Side-chain edits in a nanobody modelled against an archaeal RNA 2',3'-cyclic phosphodiesterase

A surface that mixes aromatic and aliphatic side chains with acidic and basic ones poses a double problem: a binder must cover the nonpolar groups while giving nearby charges a partner or leaving them in water. The RNA 2',3'-cyclic phosphodiesterase from an unclassified Candidatus Micrarchaeota presented such a surface across its strands and loops. All structures and binding outcomes described here were computed, and none was measured.

Target sequence: MHLWFGEASPMRLFIGMQIGKSMINGYDELSGELARIDWVKPIQPNQMHLTLKFIGDYPDEKVPELAESLAAVKFSGFMLRLQGIGVFPDVERARIVWIGCKSAELAALAKKIAAATKGTGDEREFSGHLTIGRIKTIKDKNQMITLLSRYGARQFGEVNVGSFELVKSTLTNDGAIYATVRKFDSHDG

Starting nanobody sequence: EVQLVESGGGLVQPGGSLRLSCAASGVTFSILIMGWFRQAPGKGREFVATHDDIDHDERTNYADSVKGRFTISRDNAGNSVYLQMNSLRAEDTAVYYCLFKVYRPGGGGRVYDYWGQGTQVTVSS

Predicted starting complex, target first:
């Protein structure tokens, strides 16, 4: 470890929005199905979120400048449909289970955020998804196929997107704890 | 069209170091898994290292023969992968190939494999 006395500690950051279980039609049914699969770890409802841009470790003293760059992002509010479930990367090697949340408006917002944060964090192309479970090792492909078949086109409702947040993530033994650093509202809302 | 180009190979003495690079072009979807394989003369292609980053859960895997000596990494955009090779041995002499696995979303989803042309690494005293 090369930290010296007096150096600023990094913050682990992402830009996104929290999507709670009350915003997801049929969440209790789906969550119950996931809990019956003993090699899937469901995401706790208070940890469910849509990531628009992952930053990772970032110098604490530079966070105000980052927040001001994000404050300049302009967007109009829109409705985001939650539909279907899938896995990444594929059924054979699934690492996460997600609810689909793709839209042209969401992709456009993610692109503006990427432009405002260019050179920082993960710059891979945005893919709209809401992670609902994590998988260490898939142990029964048929259980996964059955789940995907049942919920693959299921409608889970709509979410009003009127803001996004800069979020600090703190890793603990019991998972991540999220704290909002700053919230950024839509401009014509 | 997806194209992968390796670079950074060459001739090096035992104990030396090389850094291989592989850059992708023509990819319109996220590259989820990146890797390196190698093929020595008269032998089959063998696994060296992989890197994946699924929902910001990064994992690396190494062949036992290179663990502790080789390090795989990527750039921020996820279009390039690197292999830092330290403490090189004669047994590491091979053509090194990069592999990108690209996820294409849609009904059922598909993972496509793309291979580079290879770059020669020769470890000789």
């Amino acid at each position: 470890m090369h930290l010296w006395f007096g150096e600023a500690s990094p913050m682990r950051l992402f830009i996104g929005m929290q999507i709670g279980k009350s915003m997801i039609n049929g969440y209790d049914e789906l969550s119950g199905e996931l809990a019956r699969i003993d090699w899937v770890k469901p995401i706790q409802p208070n940890q469910m979120h849509l990531t628009l841009k992952f930053i990772g470790d970032y110098p604490d003293e530079k966070v105000p400048e980052l927040a001001e760059s994000l404050a300049a992002v302009k967007f109009s509010g829109f409705m985001l449909r939650l539909q279907g479930i899938g896995v990444f990367p594929d059924v054979e090697r699934a690492r996460i289970v997600w609810i689909g949340c793709k839209s042209a408006e969401l992709a456009a917002l993610a692109k503006k955020i990427a432009a405002a944060t260019k050179g920082t964090g993960d710059e891979r192309e945005f893919s709209g998804h809401l992670t609902i479970g994590r998988i260490k090792t898939i142990k029964d492909k048929n259980q996964m196929i059955t789940l995907l078949s049942r919920y693959g086109a299921r409608q889970f409702g709509e979410v009003n997107v009127g803001s996004f947040e800069l979020v600090k993530s703190t890793l603990t033994n019991d998972g991540a704890i999220y704290a909002t650093v700053r919230k950024f509202d839509s401009h014509d809302g | 069209e997806v194209q992968l180009v390796e670079s950074g190979g060459g001739l090096v003495q035992p104990g030396g170091s090389l850094r291989l690079s592989c850059a992708a072009s023509g990819v319109t979807f996220s590259i989820l898994i990146m890797g390196w394989f190698r093929q020595a003369p008269g032998k089959g292609r063998e696994f060296v290292a992989t890197h994946d980053d699924i929902d910001h859960d990064e994992r690396t895997n190494y062949a036992d023969s290179v663990k502790g000596r080789f390090t795989i990494s990527r750039d921020n955009a996820g279009n390039s992968v690197y292999l830092q090779m330290n403490s090189l041995r004669a047994e590491d002499t091979a053509v090194y190939y990069c592999l990108f696995k690209v996820y294409r979303p849609g009904g059922g989803g598909r993972v496509y494999d793309y291979w580079g042309q290879g770059t020669q690494v020769t470890v000789s005293s």

Residues were numbered sequentially along each chain, without an antibody numbering scheme. Every edit was made in the nanobody, the binder, and each design was compared with the parent sequence, meaning the best one up to that point. The starting nanobody had no reliable modelled placement on the target.

Design 1 combined I33->F in the first binding loop, CDR1, with D52->Y and D53->K in CDR2, and was predicted to lose affinity. Neither it nor the parent sequence settled into a credible complex, so contacts could not explain the difference. The edits were dropped.

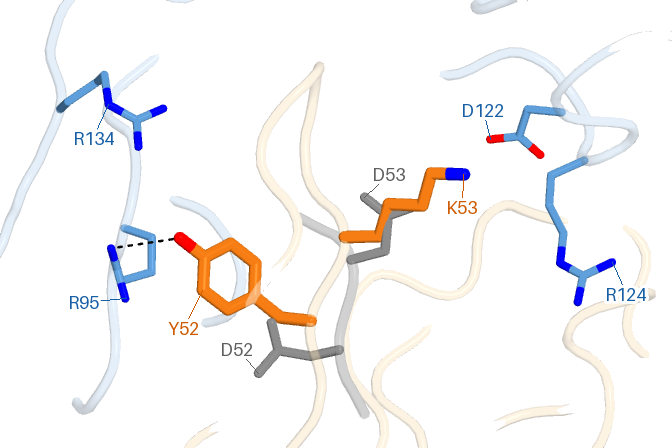
Binder edits D53->K and D52->Y are shown with target R95, D122, R124 and R134, with old side chains gray, new ones orange and target residues blue. In every panel, a dashed line is a polar contact in that particular model; only those that persist from model to model count as bonds in the text.

Design 2 carried I33->A in CDR1 and Y103->M in CDR3, and in simulations it bound far more favorably than the parent sequence. A well-defined complex appeared, with binder A33 against target P89 and binder M103 against target F88 and S127. Trimming the isoleucine and replacing the tyrosine with a flexible side chain lacking a hydroxyl may have let the loops settle around this nonpolar patch, though neither edit was tested alone. Both were carried forward.

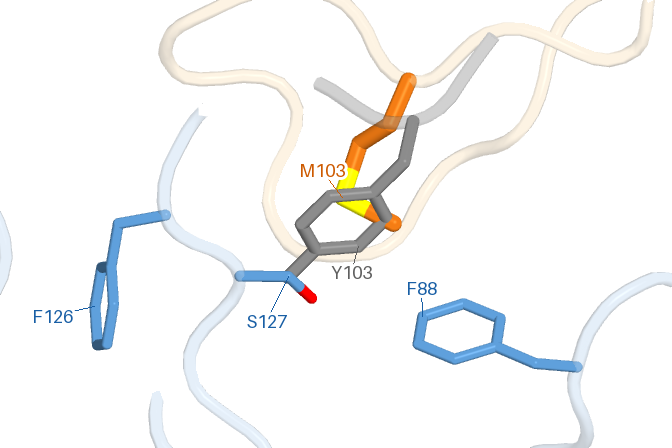
Binder edit Y103->M is shown with target F88, F126 and S127, the old binder overlaid on the new pose.

Design 3 introduced S30->R in CDR1 with M103->F and V111->P in CDR3, and its predicted affinity was higher than that of the parent sequence. Binder R30 kept the serine's contact with target R124 and its hydrogen bond to the E125 backbone. It added packing on target E125 and S127 and a salt bridge to D122, which plausibly offset the nearby positive charge of R124. Binder F103 lay against target F88 and W98, an aromatic pair suited to a phenyl ring, while position 111 moved from target F88 to D90.

The pose also shifted. Binder G108 and G109 gained backbone hydrogen bonds with target V87 and V91, respectively, while binder I31 lost its bond to target R124 and framework F47 left target R93. No single edit could be credited, and the design became the parent sequence.

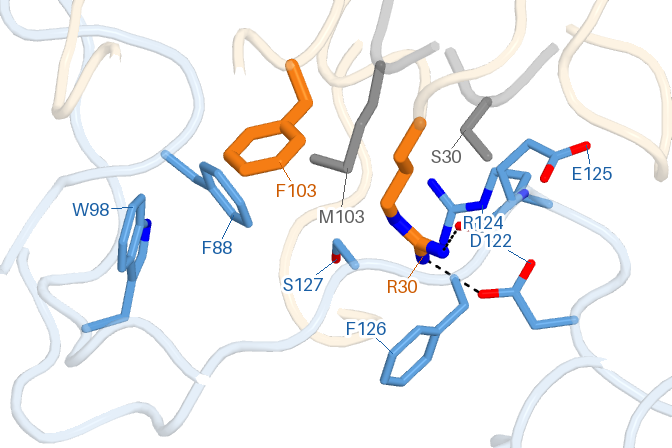
Binder edits S30->R and M103->F are shown with target F88, W98, D122, R124, E125 and S127.

Design 4, with I54->Y and H56->Y in CDR2, was predicted to lose much of its affinity. Binder I54 had nestled among target F88, P89, R95 and I96, and binder H56 had rested on target F54 and D122. The variant had no dependable pose, perhaps because these spaces could not take the larger rings, and it was discarded.

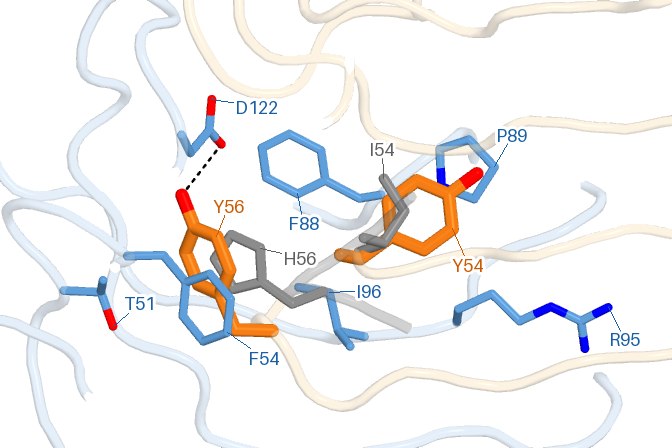
Binder edits I54->Y and H56->Y are shown with target F54, F88, P89, R95, I96 and D122.

Design 5 joined D53->S and D55->N in CDR2 to F103->Y, and bound far less favorably in simulations. Binder D53 had formed a salt bridge with target R124, and binder D55 had hydrogen bonded to target H129 and T131. The edits removed both negative charges and added a hydroxyl to the ring that had met target F88 and W98. Any of these changes could have accounted for the loss of a defined complex, and none was kept.

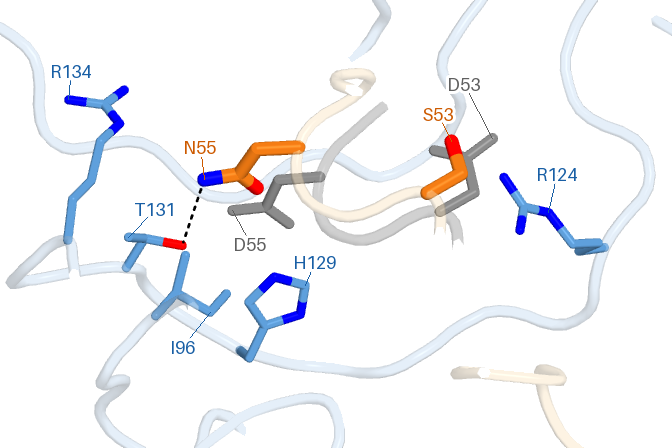
Binder edits D55->N and D53->S are shown with target R124, H129, T131 and R134.

Design 6 made G108->S and G109->L in CDR3, and its computed affinity was far below that of the parent sequence. Both glycines' backbone bonds, to target V87 and V91, disappeared. Binder S108 found no lasting partner, L109 lay on target G84, I85 and W98, and binder P111 left target D90. Glycine allows backbone angles that other residues disfavor, so the loop probably lost a shape it needed. The parent sequence was retained.

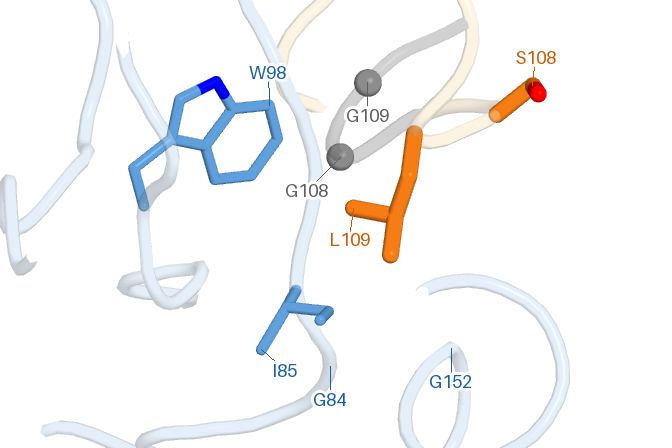
Binder edits G109->L and G108->S are shown with target G84, I85 and W98, the old binder overlaid on the new pose.

Design 7 paired L32->F in CDR1 with F103->Y, and a large loss of affinity was predicted. Binder L32 had covered target F88 and P89, whereas F32 reached only P89, and binder Y103 traded target W98 for P89. As the pose shifted, binder A33 left target P89 and binder R30 lost its packing on target E125 and S127. Extra bulk may have crowded the patch, and the edits were rejected.

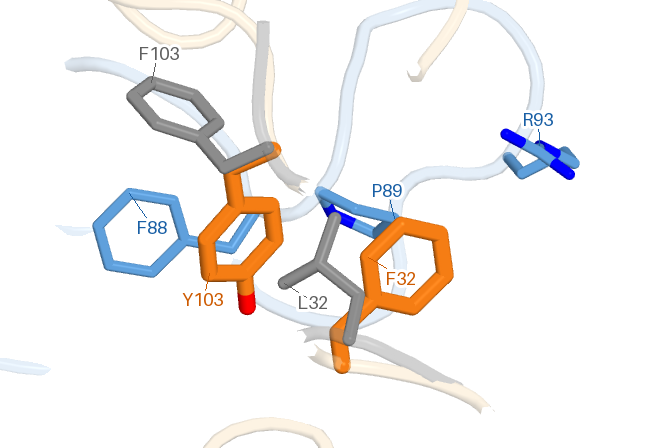
Binder edits F103->Y and L32->F are shown with target F88, P89 and R93, the old binder overlaid on the new pose.

Design 8 placed D52->S, I54->L and D55->Y in CDR2, and the simulated complex was far less favorable. The nanobody adopted a different pose, with its S52 and L54 on target W4 and its Y55 on target Q18, V167 and Y178. These contacts apparently did not make up for binder D52's salt bridge to target R95, the packing of binder I54, and binder D55's bonds to target H129 and T131. The design was set aside.

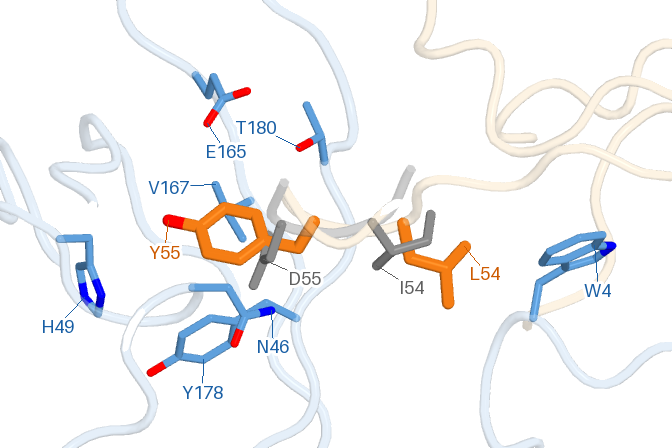
Binder edits D55->Y and I54->L are shown with target W4, V167, Y178 and T180, the old binder overlaid on the new pose.

Design 9 contained F29->Q and R30->G in CDR1 with D53->Y, and its predicted affinity was much lower. Binder F29 had only grazed target E125, but binder R30 and D53 had paired with target D122 and R124, respectively. Removing those complementary charges was a likely reason that no reliable pose remained. The edits were dropped.

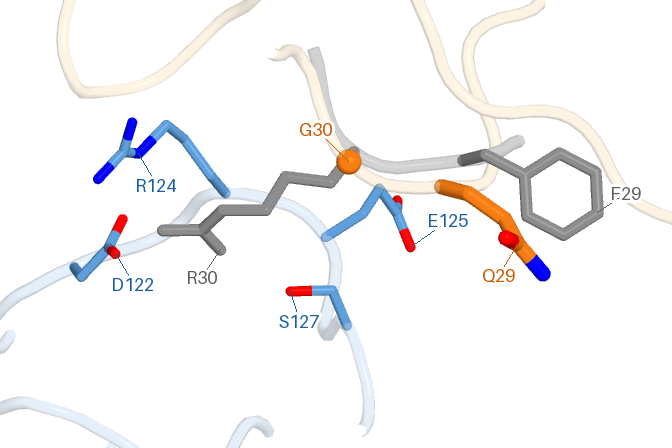
Binder edits R30->G and F29->Q are shown with target D122, R124, E125 and S127, the variant overlaid on the parent's pose.

Design 10, with I54->L, F103->I and G108->D, was predicted to bind far more weakly. Binder L54 kept target F88, P89 and R95 but missed I96, and binder I103 kept target F88 but missed W98, suggesting that shape mattered as well as nonpolar character. Binder D108 made no stable contact, and the backbone bonds to target V87 and V91 were lost. The parent sequence stood.

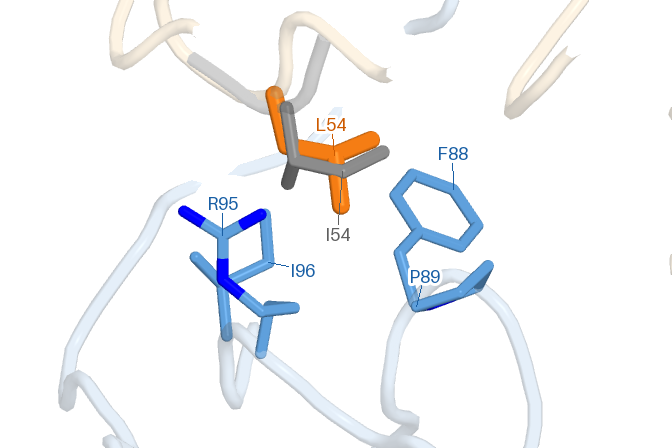
Binder edit I54->L is shown with target F88, P89, R95 and I96.

Design 11 altered CDR3 with K101->D, P105->Y and G109->M, and bound much less favorably in simulations. Binder K101 had formed a salt bridge with target D90; the aspartate faced it with a like charge, although it paired with target R93. Binder Y105 reached target W98, K102 and the G128 backbone, where proline had made no lasting contact. However, the pose shifted and the backbone bonds of binder positions 108 and 109 vanished, which may have outweighed these additions. No edit was retained.

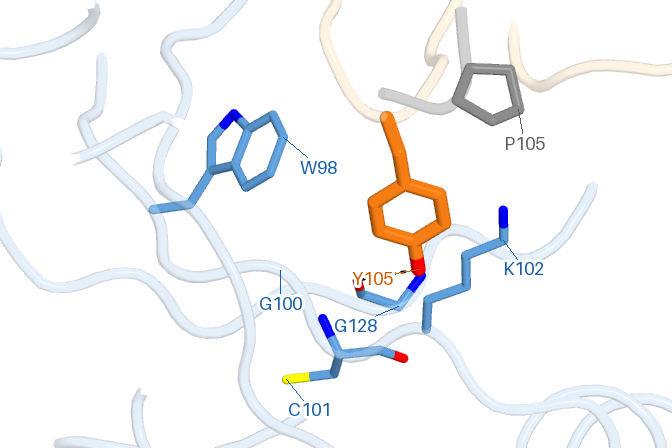
Binder edit P105->Y is shown with target W98, K102 and G128.

Design 12 combined the reversions R30->S and P111->V with L32->Y, and its computed affinity was far lower. Binder S30 held none of the arginine's contacts, and V111 only brushed target P89, D90 and R93. Binder Y32 still covered target F88 and P89, but binder A33 left P89 and binder K101 lost its salt bridge to target D90. The damage thus extended beyond the edited positions, and the design was discarded.

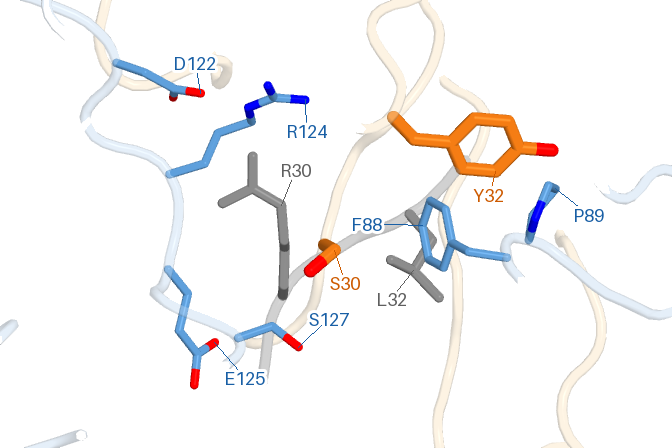
Binder edits R30->S and L32->Y are shown with target F88, P89, D122, R124, E125 and S127.

Design 13 carried L32->Y, D52->E and G109->S, and was predicted to lose affinity sharply. No credible complex formed. The edits enlarged the binder residues that had met target F88 and P89, paired with R95 and bonded to the V91 backbone, so poor fit at any of them was possible. They were not carried forward.

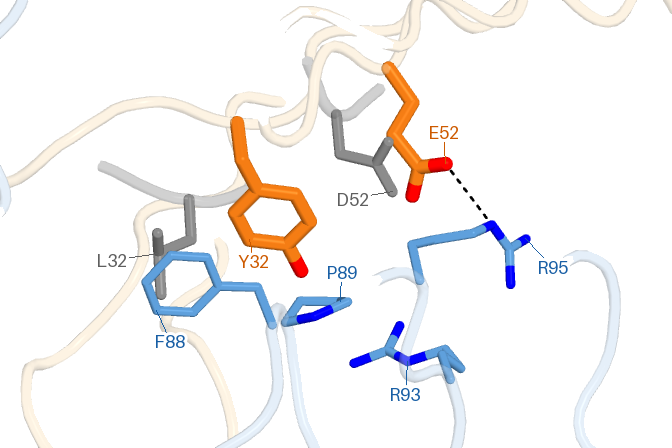
Binder edits L32->Y and D52->E are shown with target F88, P89, R93 and R95.

Design 14 introduced F29->V with D52->E and R59->S in CDR2, and simulations showed far less favorable binding, without a settled pose. Binder F29 had been marginal to the interface, whereas binder R59 had bonded to the target R93 backbone and lain along R95 despite their like charges. Glutamate preserved the charge of binder D52, but its extra length may have misplaced the carboxylate beside target R95. The parent sequence was kept.

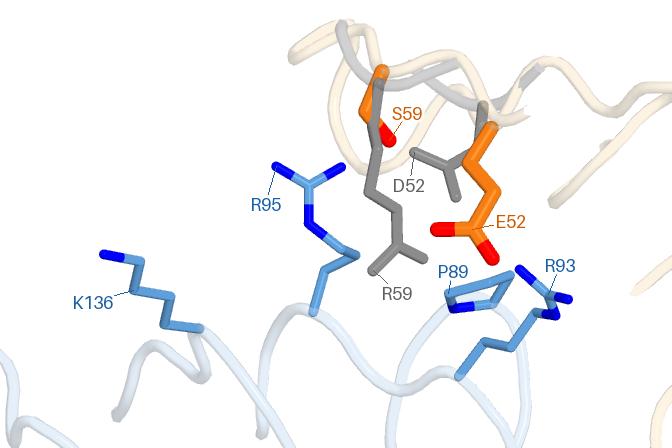
Binder edits R59->S and D52->E are shown with target P89, R93, R95 and K136, the variant overlaid on the parent's pose.

Design 15 made H56->L and D57->Y in CDR2 with P111->R, and its predicted affinity was much lower. Binder D57 had held target R95 through a salt bridge and a backbone hydrogen bond, and tyrosine could not supply that charge. Binder H56's fit against target F54 and D122, and binder P111's against D90, may also have suffered. With no defined pose, the causes could not be separated, and the edits were dropped.

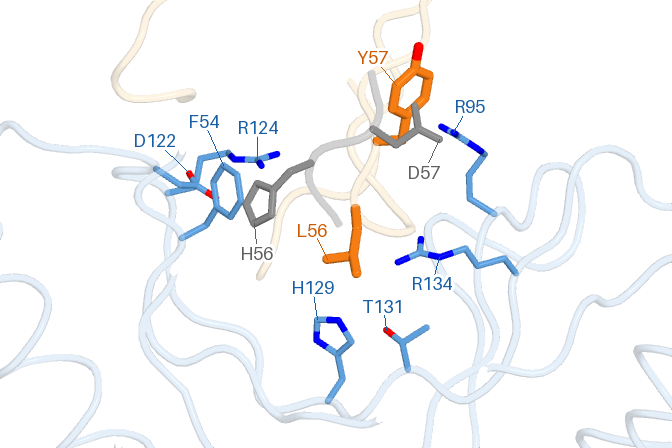
Binder edits H56->L and D57->Y are shown with target F54, R95, D122 and R124, the variant overlaid on the parent's pose.

Design 16, with I54->K and G108->R, was expected to lose much of its affinity and had no reliable placement. Lysine put a positive charge where binder I54 had met a largely nonpolar cluster beside target R95, and arginine replaced the glycine bonded to target V87. Either change could have disrupted the fit, and both were rejected.

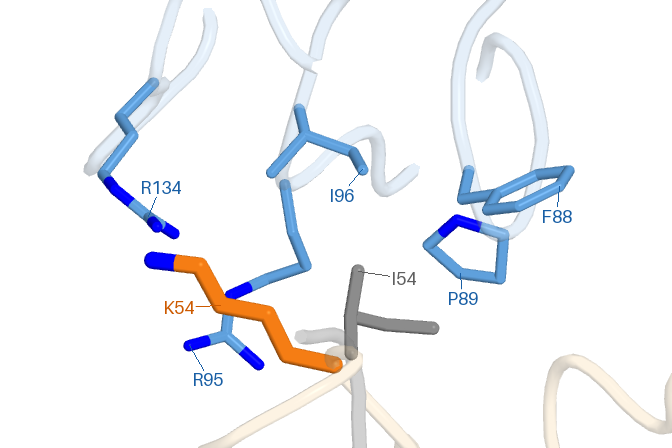
Binder edit I54->K is shown with target F88, P89, R95, I96 and R134, the variant overlaid on the parent's pose.

Design 17 combined T28->H in CDR1 with H56->D and F103->L, and bound far less favorably in simulations. Binder position 28 still only skimmed target E125. Binder D56 kept target F54 and exchanged contact with D122 for a salt bridge to R12, while binder L103 met target F88 and S127 but not W98. Binder A33 left target P89, and binder R30 lost packing on target E125 and S127. The new ion pair apparently did not repay these losses, and the edits were not kept.

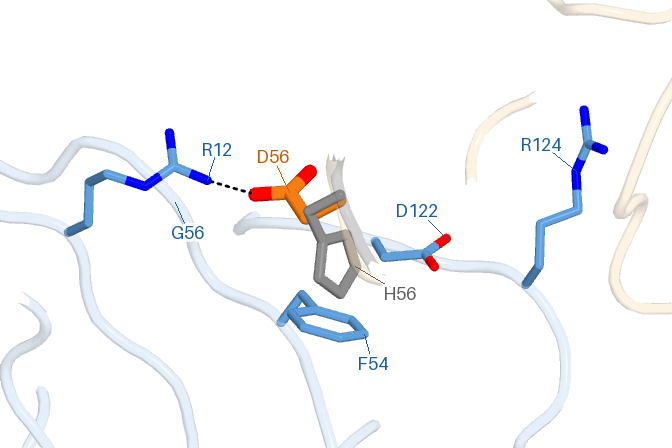
Binder edit H56->D is shown with target R12, F54, D122 and R124.

Design 3 was the best overall, with a confidently modelled interface and predicted binding far better than at the start. It differed from the starting nanobody by S30->R, I33->A, Y103->F and V111->P.

Final nanobody sequence: EVQLVESGGGLVQPGGSLRLSCAASGVTFRILAMGWFRQAPGKGREFVATHDDIDHDERTNYADSVKGRFTISRDNAGNSVYLQMNSLRAEDTAVYYCLFKVFRPGGGGRPYDYWGQGTQVTVSS

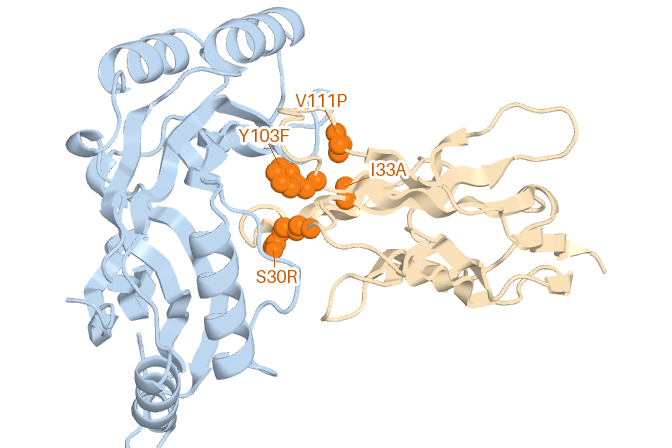
The final complex is shown with the target pale blue, the binder pale orange and side chains that differ from the start as orange spheres.

The predictions favored close nonpolar packing around target F88, P89, I96 and W98, supplied by leucine at binder position 32, a small alanine at 33, a branched isoleucine at 54 and phenylalanine at 103. Around this patch they favored matched charges: binder D52 and D57 for target R95, binder D53 for target R124, binder R30 for target D122, and binder K101 for target D90. Binder D55 supplied hydrogen bonds to target H129 and T131, binder H56 covered target F54, and binder R59 reached the target R93 backbone. In CDR3, glycines at 108 and 109 accompanied backbone pairing with target V87 and V91, and P111 rested on target D90.

The predictions disfavored aromatic rings at binder position 32, tyrosine at 103, replacement of I54 or either glycine, and removal of the CDR2 carboxylates or lengthening of D52. New contacts did not compensate when established ones were lost. Because every design changed several residues, these preferences were inferred from combinations and were not established for any position alone.